Client: Which surface does this minibinder cover?

Consultant: A patch of strands, loops and short helices on the surface-adhesin protein E-like domain-containing protein of Humidesulfovibrio mexicanus. All structures here are computed, and each effect comes from comparing predicted interfaces, not from measurement.

Client: The target sequence is: MSICAYQFLTVKCWTDISFYMKKIILSSFVVLGFAASAYAADWVHIGTTQEGSKVLVDKETIVRNGELVTFFERTDYSLKASERIKKNNKLDELPIISKSEMALNCKTKSIQQQRSLFYNADGVVIRTEPGVTMQTVVPGTIGEDEYKHLCVPKIK

The starting binder, 67 residues long, is: SPIEELKEEIIRLYEKGDEESIQEALNLSQYLMQNKGVSLVQLLDYFEDKGQNDLARIVQAHFPFYG

Modelled complex:
């Protein structure tokens, strides 16, 4: 049982303990890296819903693989939208923000919300929504705004 | 009006509760939004006004990009 790896980064527990301490440090650095990535997120406003909620895309999460684009979306809910979601989902608290994993097919002009997390004002997850199936982008909707920003790069 | 009748039919289909009827309710909701100029908010307002909060939740969750 080695205390040296836990208490004071010992050099004497070389291959197993020292290497384990380096892995722990790397794991902590990875956790800090995730926090740094969240701090370094680049949310770009791409549209506003009919109820006044702001929809943003994290530019740092955009991955392009052929015709498929994946990214994270954030919705900053208006009060009216927050109250609607709270009431219809019988939540104890207002959802202020949601973050969703998204897939967009630029060739078929179709979009999918894969998973969504809803957060209260304290940043605590209060609800998770499962994904929906891929759906054709409809003109005049937020889906069209996302398509225009991610699939049609030179339109102003 | 025809649009009002379709909104009432969506509620009736949802109230049947079987999987096929619920899917048809979603299909009619999509049809109204794609072809008849009905916004998602208008549908949600209608369903909520009729006390159909679960239907409103399901429609909103199924069509997150129509807002």
């Amino acid at each position: 049982m080695s205390i040296c790896a836990y208490q004071f980064l010992t050099v004497k527990c070389w291959t197993d303990i020292s290497f384990y301490m380096k892995k722990i440090i790397l794991s902590s650095f990875v956790v800090l890296g995730f926090a740094a990535s969240a701090y370094a997120a680049d949310w770009v406003h791409i549209g506003t819903t009919q109820e006044g909620s702001k929809v943003l895309v994290d530019k740092e999460t955009i991955v392009r693989n052929g015709e498929l684009v994946t990214f994270f979306e954030r919705t900053d809910y208006s009060l009216k939208a927050s109250e609607r979601i709270k009431k219809n989902n019988k939540l104890d608290e207002l959802p202020i923000i949601s973050k969703s994993e998204m897939a967009l097919n630029c060739k078929t002009k179709s979009i999918q919300q894969q998973r969504s997390l809803f957060y209260n004002a304290d940043g605590v997850v209060i609800r998770t929504e499962p994904g929906v199936t891929m759906q054709t982008v409809v003109p005049g909707t937020i889906g069209e705004d996302e398509y225009k920003h991610l699939c049609v790069p030179k339109i102003k | 009006s025809p649009i009002e009748e379709l909104k009432e039919e969506i509620i009736r289909l949802y109230e049947k509760g079987d999987e096929e009827s619920i899917q048809e309710a979603l299909n009619l909701s999509q049809y109204l939004m794609q072809n008849k100029g009905v916004s998602l908010v208008q549908l949600l307002d209608y369903f909520e006004d009729k006390g159909q909060n679960d239907l409103a939740r399901i429609v909103q969750a199924h069509f997150p990009f129509y807002g």

Consultant: That is our first template. Each candidate is compared with the template, meaning the best design so far.

Client: The first candidate carries L44F and F65D. Binder L44, in helix 3, packs against target R84. F65, in the C-terminal loop, contacts target M102, I111, Q112 and Q113, and its backbone hydrogen-bonds to T141, I142 and G143. Does the pair help, hurt or do neither?

Consultant: It is predicted to hurt badly, leaving no reliable binding pose. Aspartate probably suits that partly hydrophobic site poorly, though L44F may contribute.

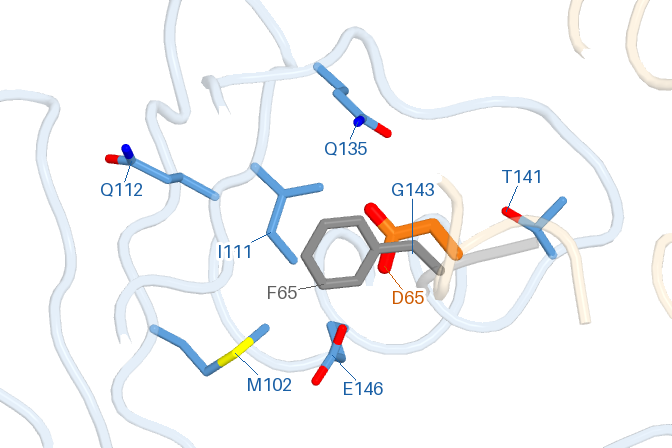
F65D overlaid on the template's pose near target M102, I111 and Q112, with the old side chain gray, the new one orange and target residues blue. Each close-up shows one of several predicted models, with close polar atoms joined by dashes; some don't hold up in repeat predictions, and the text doesn't count them.

Client: Imagine the template with only F65G and G67S. Binder G67 just grazes target T49, Q50, T141 and I142. How would affinity compare?

Consultant: Predicted affinity is far lower, and the placement is uncertain. Glycine removes the ring and loosens the backbone, a plausible cause, although G67S comes with it.

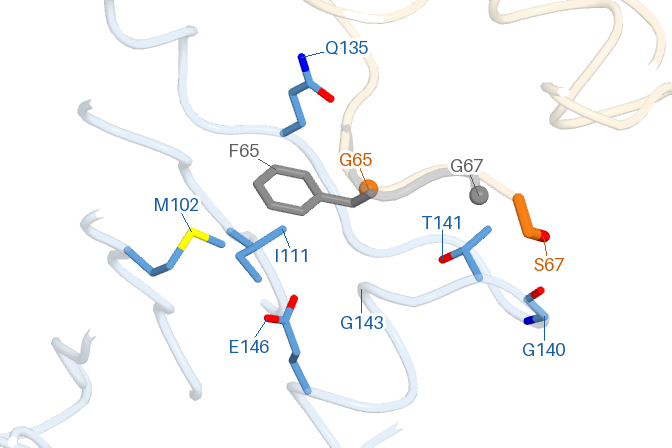
F65G and G67S overlaid on the template's pose near target M102, I111 and T141.

Client: Next are R57E and F65W. Binder R57, in helix 4, rests on target N88 and N89, near the similarly charged R127. Stronger or weaker?

Consultant: Much weaker in the prediction, with no dependable pose. Tryptophan may be too bulky for the phenylalanine's site, or losing the arginine's packing may outweigh any relief from repulsion.

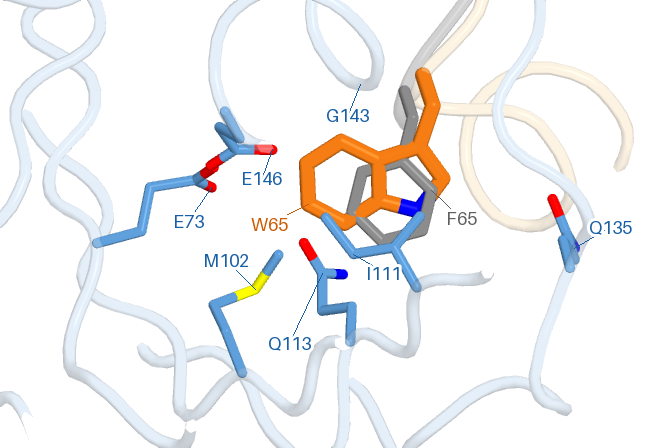
F65W overlaid on the template's pose near target M102, I111 and Q113.

Client: Are Y14H and Q52K likely to be harmful? Binder Y14, in helix 1, and Q52, in a loop, have no lasting target contact.

Consultant: No, they are predicted to be beneficial, and both enter the template. Neither new residue holds a target contact, so the contacts don't explain the gain.

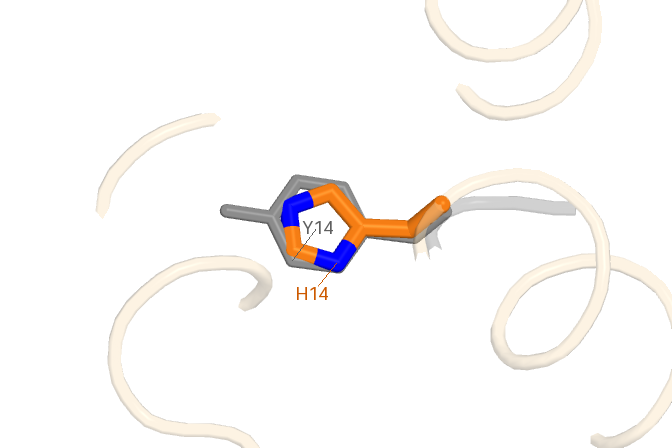
Y14H, with no target residue near enough to draw.

Client: Do N35K and G67D make a better or worse binder? N35, in helix 2, has no regular target partner, while G67 now shares a backbone hydrogen bond with target I142.

Consultant: A better one, as modelled, and both are kept. Binder D67 retains that bond and packs against target T49, while K35 stays unengaged. Binder F65 gains contact with V132 but loses its own bond to I142. The added packing may help, but neither substitution is isolated.

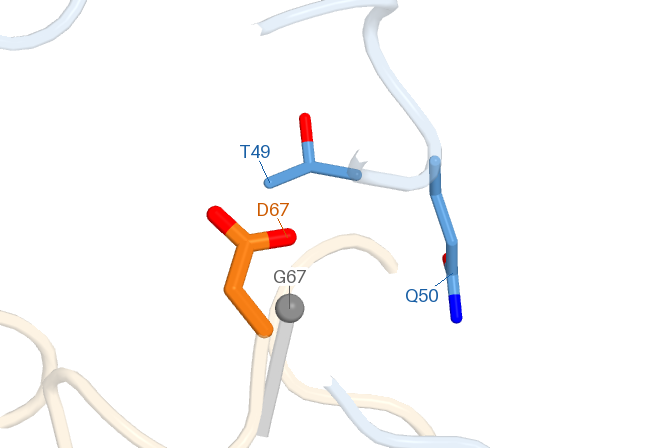
G67D beside target T49 and Q50.

Client: Are E24K and S39T positive, negative or null for affinity? Binder E24, in helix 2, makes no steady contact, and loop residue S39 hydrogen-bonds to target Q50.

Consultant: Most likely null, by prediction, so the template stands. Threonine's hydroxyl preserves the bond, and K24 finds no partner. Binder D67 gains a hydrogen bond to the Q50 backbone, while F65 loses V132.

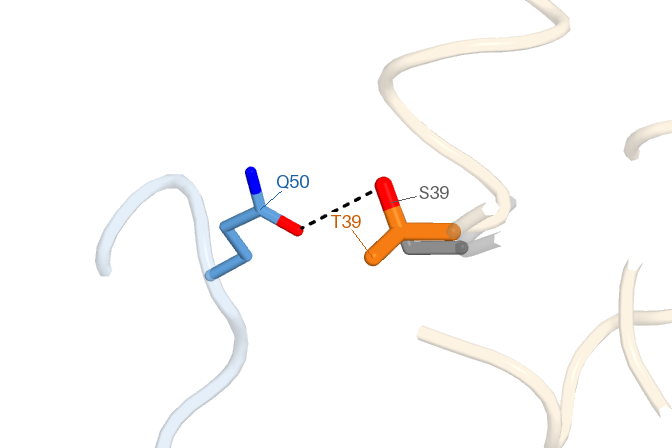
S39T beside target Q50.

Client: How do you rate S39T with D54E? Binder D54, in helix 4, has no persistent target contact.

Consultant: Neutral in the prediction, so neither is adopted. Binder T39 and D67 again bond to target Q50, E54 stays unengaged, and Q34 loses its packing on target V138. These small shifts may cancel.

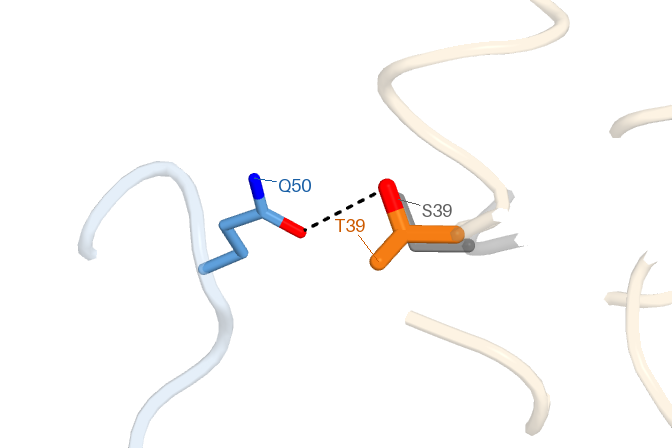
S39T and its target neighbor Q50.

Client: Suppose the substitutions are S39N and F65E. Binder F65 currently lies against target I111, Q113, V132 and Q135, with a backbone bond to G143. What happens to affinity?

Consultant: It is expected to fall steeply, and no trustworthy pose emerges. A carboxylate presumably cannot replace the ring against isoleucine and valine, though asparagine at 39 may also interfere.

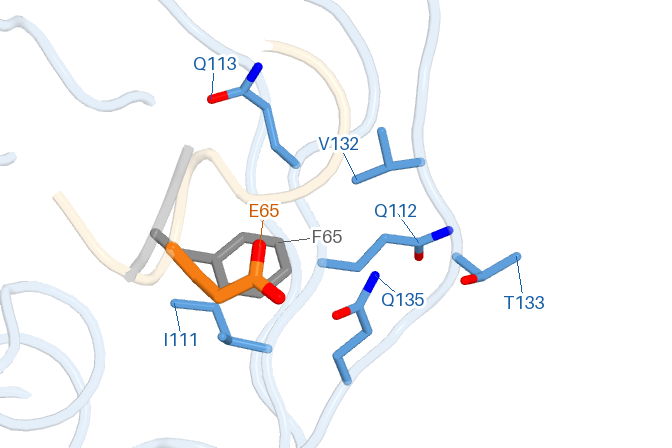
F65E overlaid on the template's pose near target I111, Q113 and V132.

Client: Take V38A with D54E. Like D54, binder loop residue V38 has no stable hold on the target. Stronger or weaker?

Consultant: Neither; predicted binding is about equal, and the template stays. The replacements form no lasting contacts either, which probably explains the tolerance.

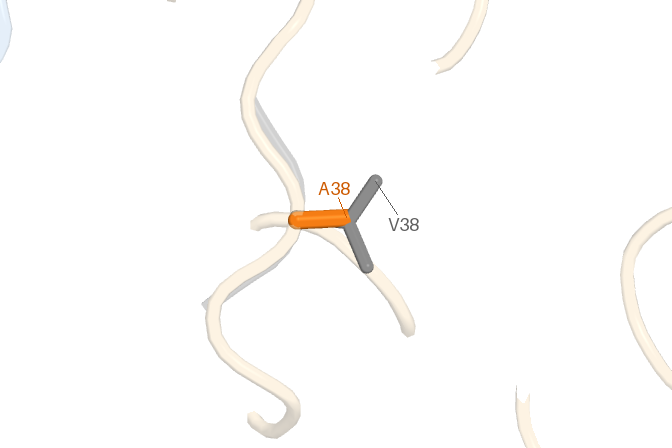
V38A, with no target residue within drawing range.

Client: Would F65Y and Y66D do harm? Binder Y66, beside F65 in the loop, packs on target V138 and hydrogen-bonds to the T136 backbone.

Consultant: Yes, severe harm is predicted, with no clear docking position. The added hydroxyl at 65 may not fit, and aspartate at 66 lacks a ring to cover V138. Either could be responsible.

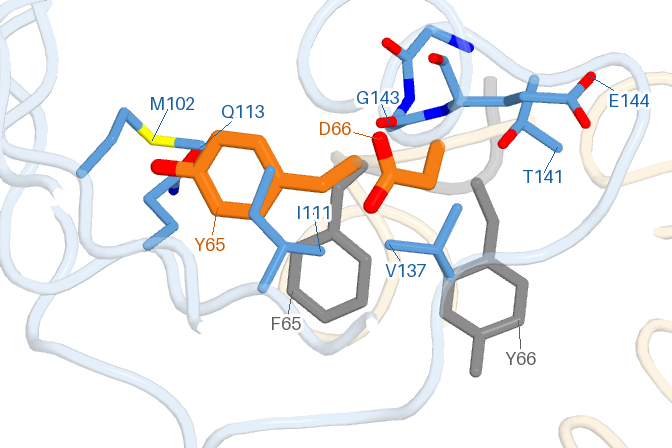
F65Y and Y66D overlaid on the template's pose near target I111, Q113 and T141.

Client: Is the binder better or worse with N53R and H62Y? In helix 4, binder N53 hydrogen-bonds to target N88, and the H62 backbone bonds to Q135.

Consultant: Far worse, as computed, and its position is unresolved. Both replacements are larger and may crowd the interface, and arginine could also be repelled by target K87.

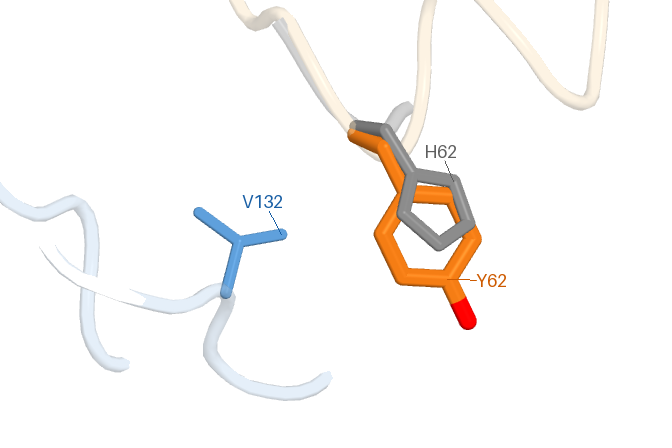
H62Y overlaid on the template's pose near target V132.

Client: Are S39K and A61S positive, negative or null? Binder S39 still bonds to target Q50, and A61, in helix 4, only brushes target E129 and V132.

Consultant: Strongly negative for predicted affinity, without a credible pose. A long, charged lysine may not fit where serine and threonine do, but A61S could share the blame.

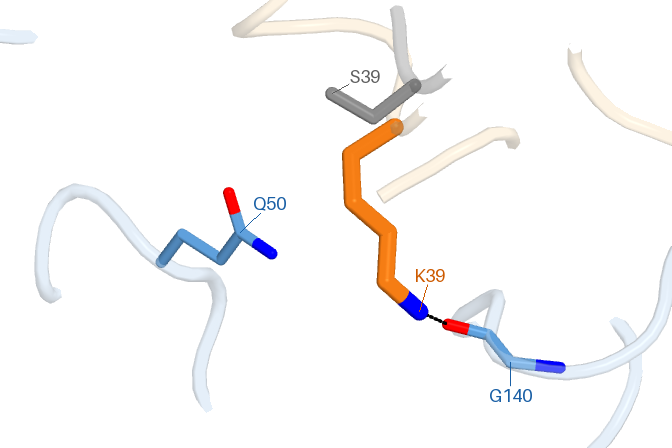
S39K near target Q50 and G140.

Client: Rate L44M with E48H. In helix 3, binder L44 leans on target R84. E48 packs against R84 and N88, forming a salt bridge with the first and a hydrogen bond with the second.

Consultant: They are predicted to hurt greatly, and no pose is well supported. Histidine lacks the negative charge that pairs with R84, a likely cause, although methionine's effect cannot be separated.

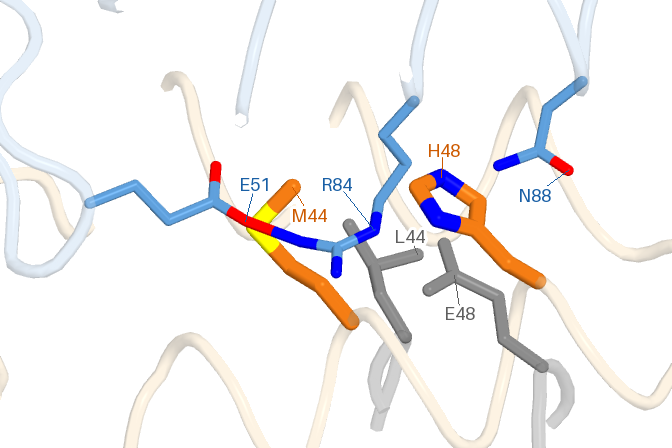
E48H and L44M near target E51, R84 and N88.

Client: Picture a candidate with N53D and P64N. Binder N53 bonds to target N88, and loop residue P64 sits against target Q113. How does it compare?

Consultant: Its predicted affinity is lower, so it is set aside. Binder D53 trades the N88 bond for a salt bridge with K87, N64 hydrogen-bonds to Q113, and F65 loses V132. Proline's rigidity may help seat F65, and the new polar contacts apparently don't compensate.

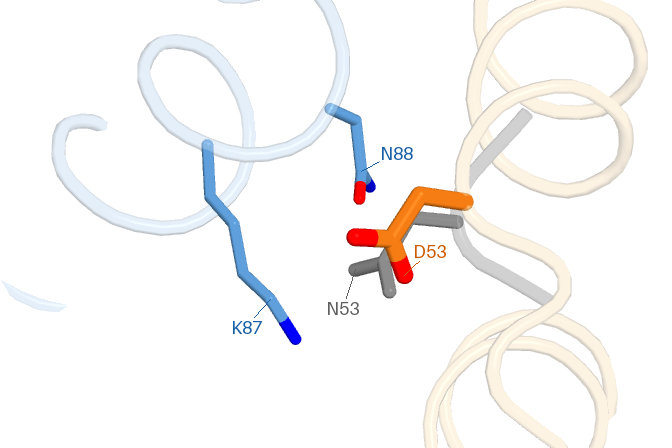
N53D beside target K87 and N88.

Client: What about Q30A with S39T, stronger or weaker? Binder Q30, in helix 2, hydrogen-bonds to target Q135, as S39 does to Q50.

Consultant: Much stronger, according to the prediction, and both join the template. A30 has no steady contact and T39 only skims Q50, so lost bonds accompany a gain that the contacts don't explain. The earlier neutral candidates with S39T point toward Q30A, perhaps by freeing space around Q135, but it never appears alone.

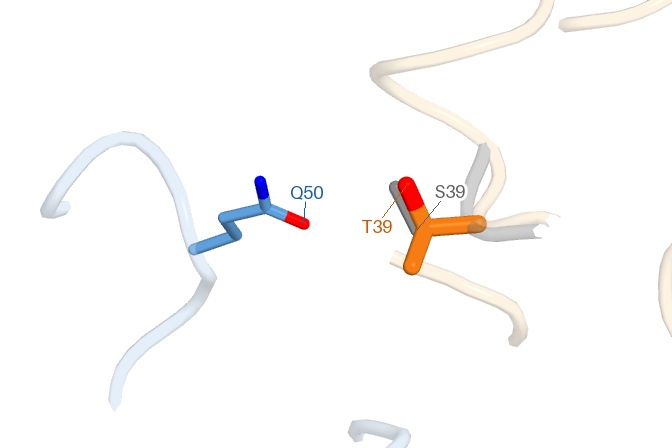
S39T next to target Q50.

Client: Are L44E and P64L likely to be harmful? Binder L44 still packs on target R84, and P64 on Q113.

Consultant: Yes, the predicted loss is large, with no settled pose. Glutamate might pair with R84, but it gives up leucine's nonpolar surface and crowds more charge beside binder D45 and E48. Losing proline may also loosen the loop.

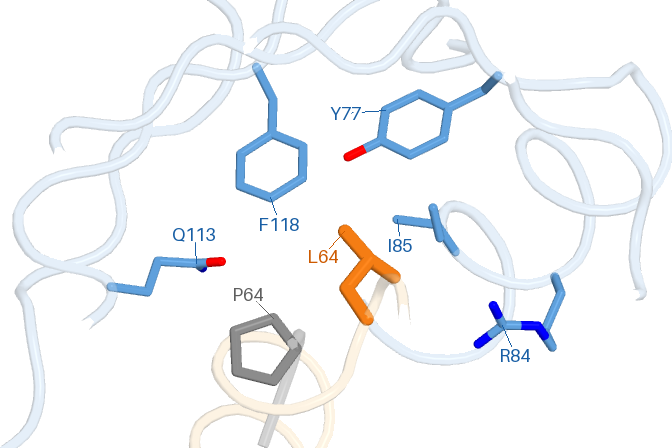
P64L near target R84, I85 and Q113.

Client: Do D18T and Y66M make it better or worse? Binder loop residue D18 has no consistent target contact, while Y66 covers target V138 and bonds to the T136 backbone.

Consultant: Much worse, as modelled. M66 still packs on V138 but loses the hydrogen bond, and T18 remains unengaged. That suggests tyrosine offers more than hydrophobic bulk, though D18T could act indirectly.

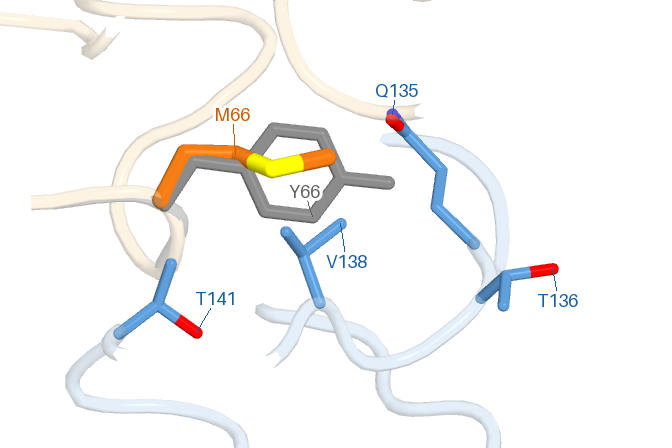
Y66M near target Q135, T136 and V138.

Client: Which design is best overall?

Consultant: The one with Y14H, Q30A, N35K, S39T, Q52K and G67D. It is predicted to bind far better than the start, with a confidently modelled interface. Its sequence is: SPIEELKEEIIRLHEKGDEESIQEALNLSAYLMQKKGVTLVQLLDYFEDKGKNDLARIVQAHFPFYD

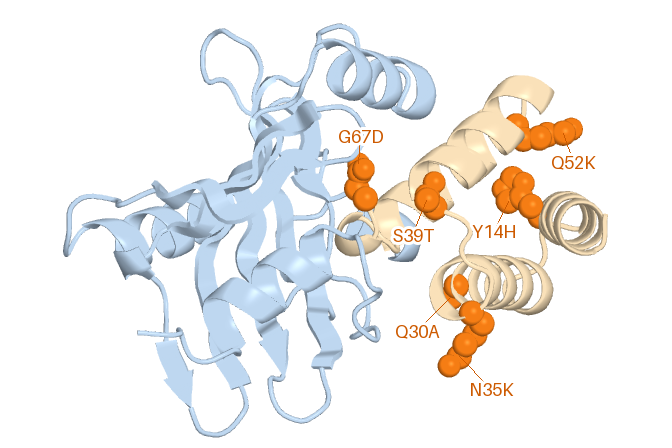
The final complex, with the target pale blue, the binder pale orange and side chains that differ from the start as orange spheres.

Client: What does this target want from a binder?

Consultant: The predictions favor two anchoring regions. In the binder's C-terminal loop, they favor proline at 64 against target Q113, phenylalanine at 65 against I111, Q113, V132 and Q135, and tyrosine at 66 covering V138 and bonding to T136. Aspartate at 67 is accommodated beside T49.

In helices 3 and 4, they favor leucine at 44 and acidic side chains at 45 and 48 around target R84, with asparagine at 53 bonding to N88. Elsewhere, the best design has a small alanine at 30, and serine or threonine suits 39.

They argue against replacing F65, even with another aromatic, and against disturbing L44, P64 or Y66, removing the charge at 48, or putting longer side chains at 39. Because the substitutions come in pairs, each preference is an inference. Extra polar bonds alone are no guide, since a candidate that gains a salt bridge is predicted to weaken, while one that sheds hydrogen bonds improves greatly.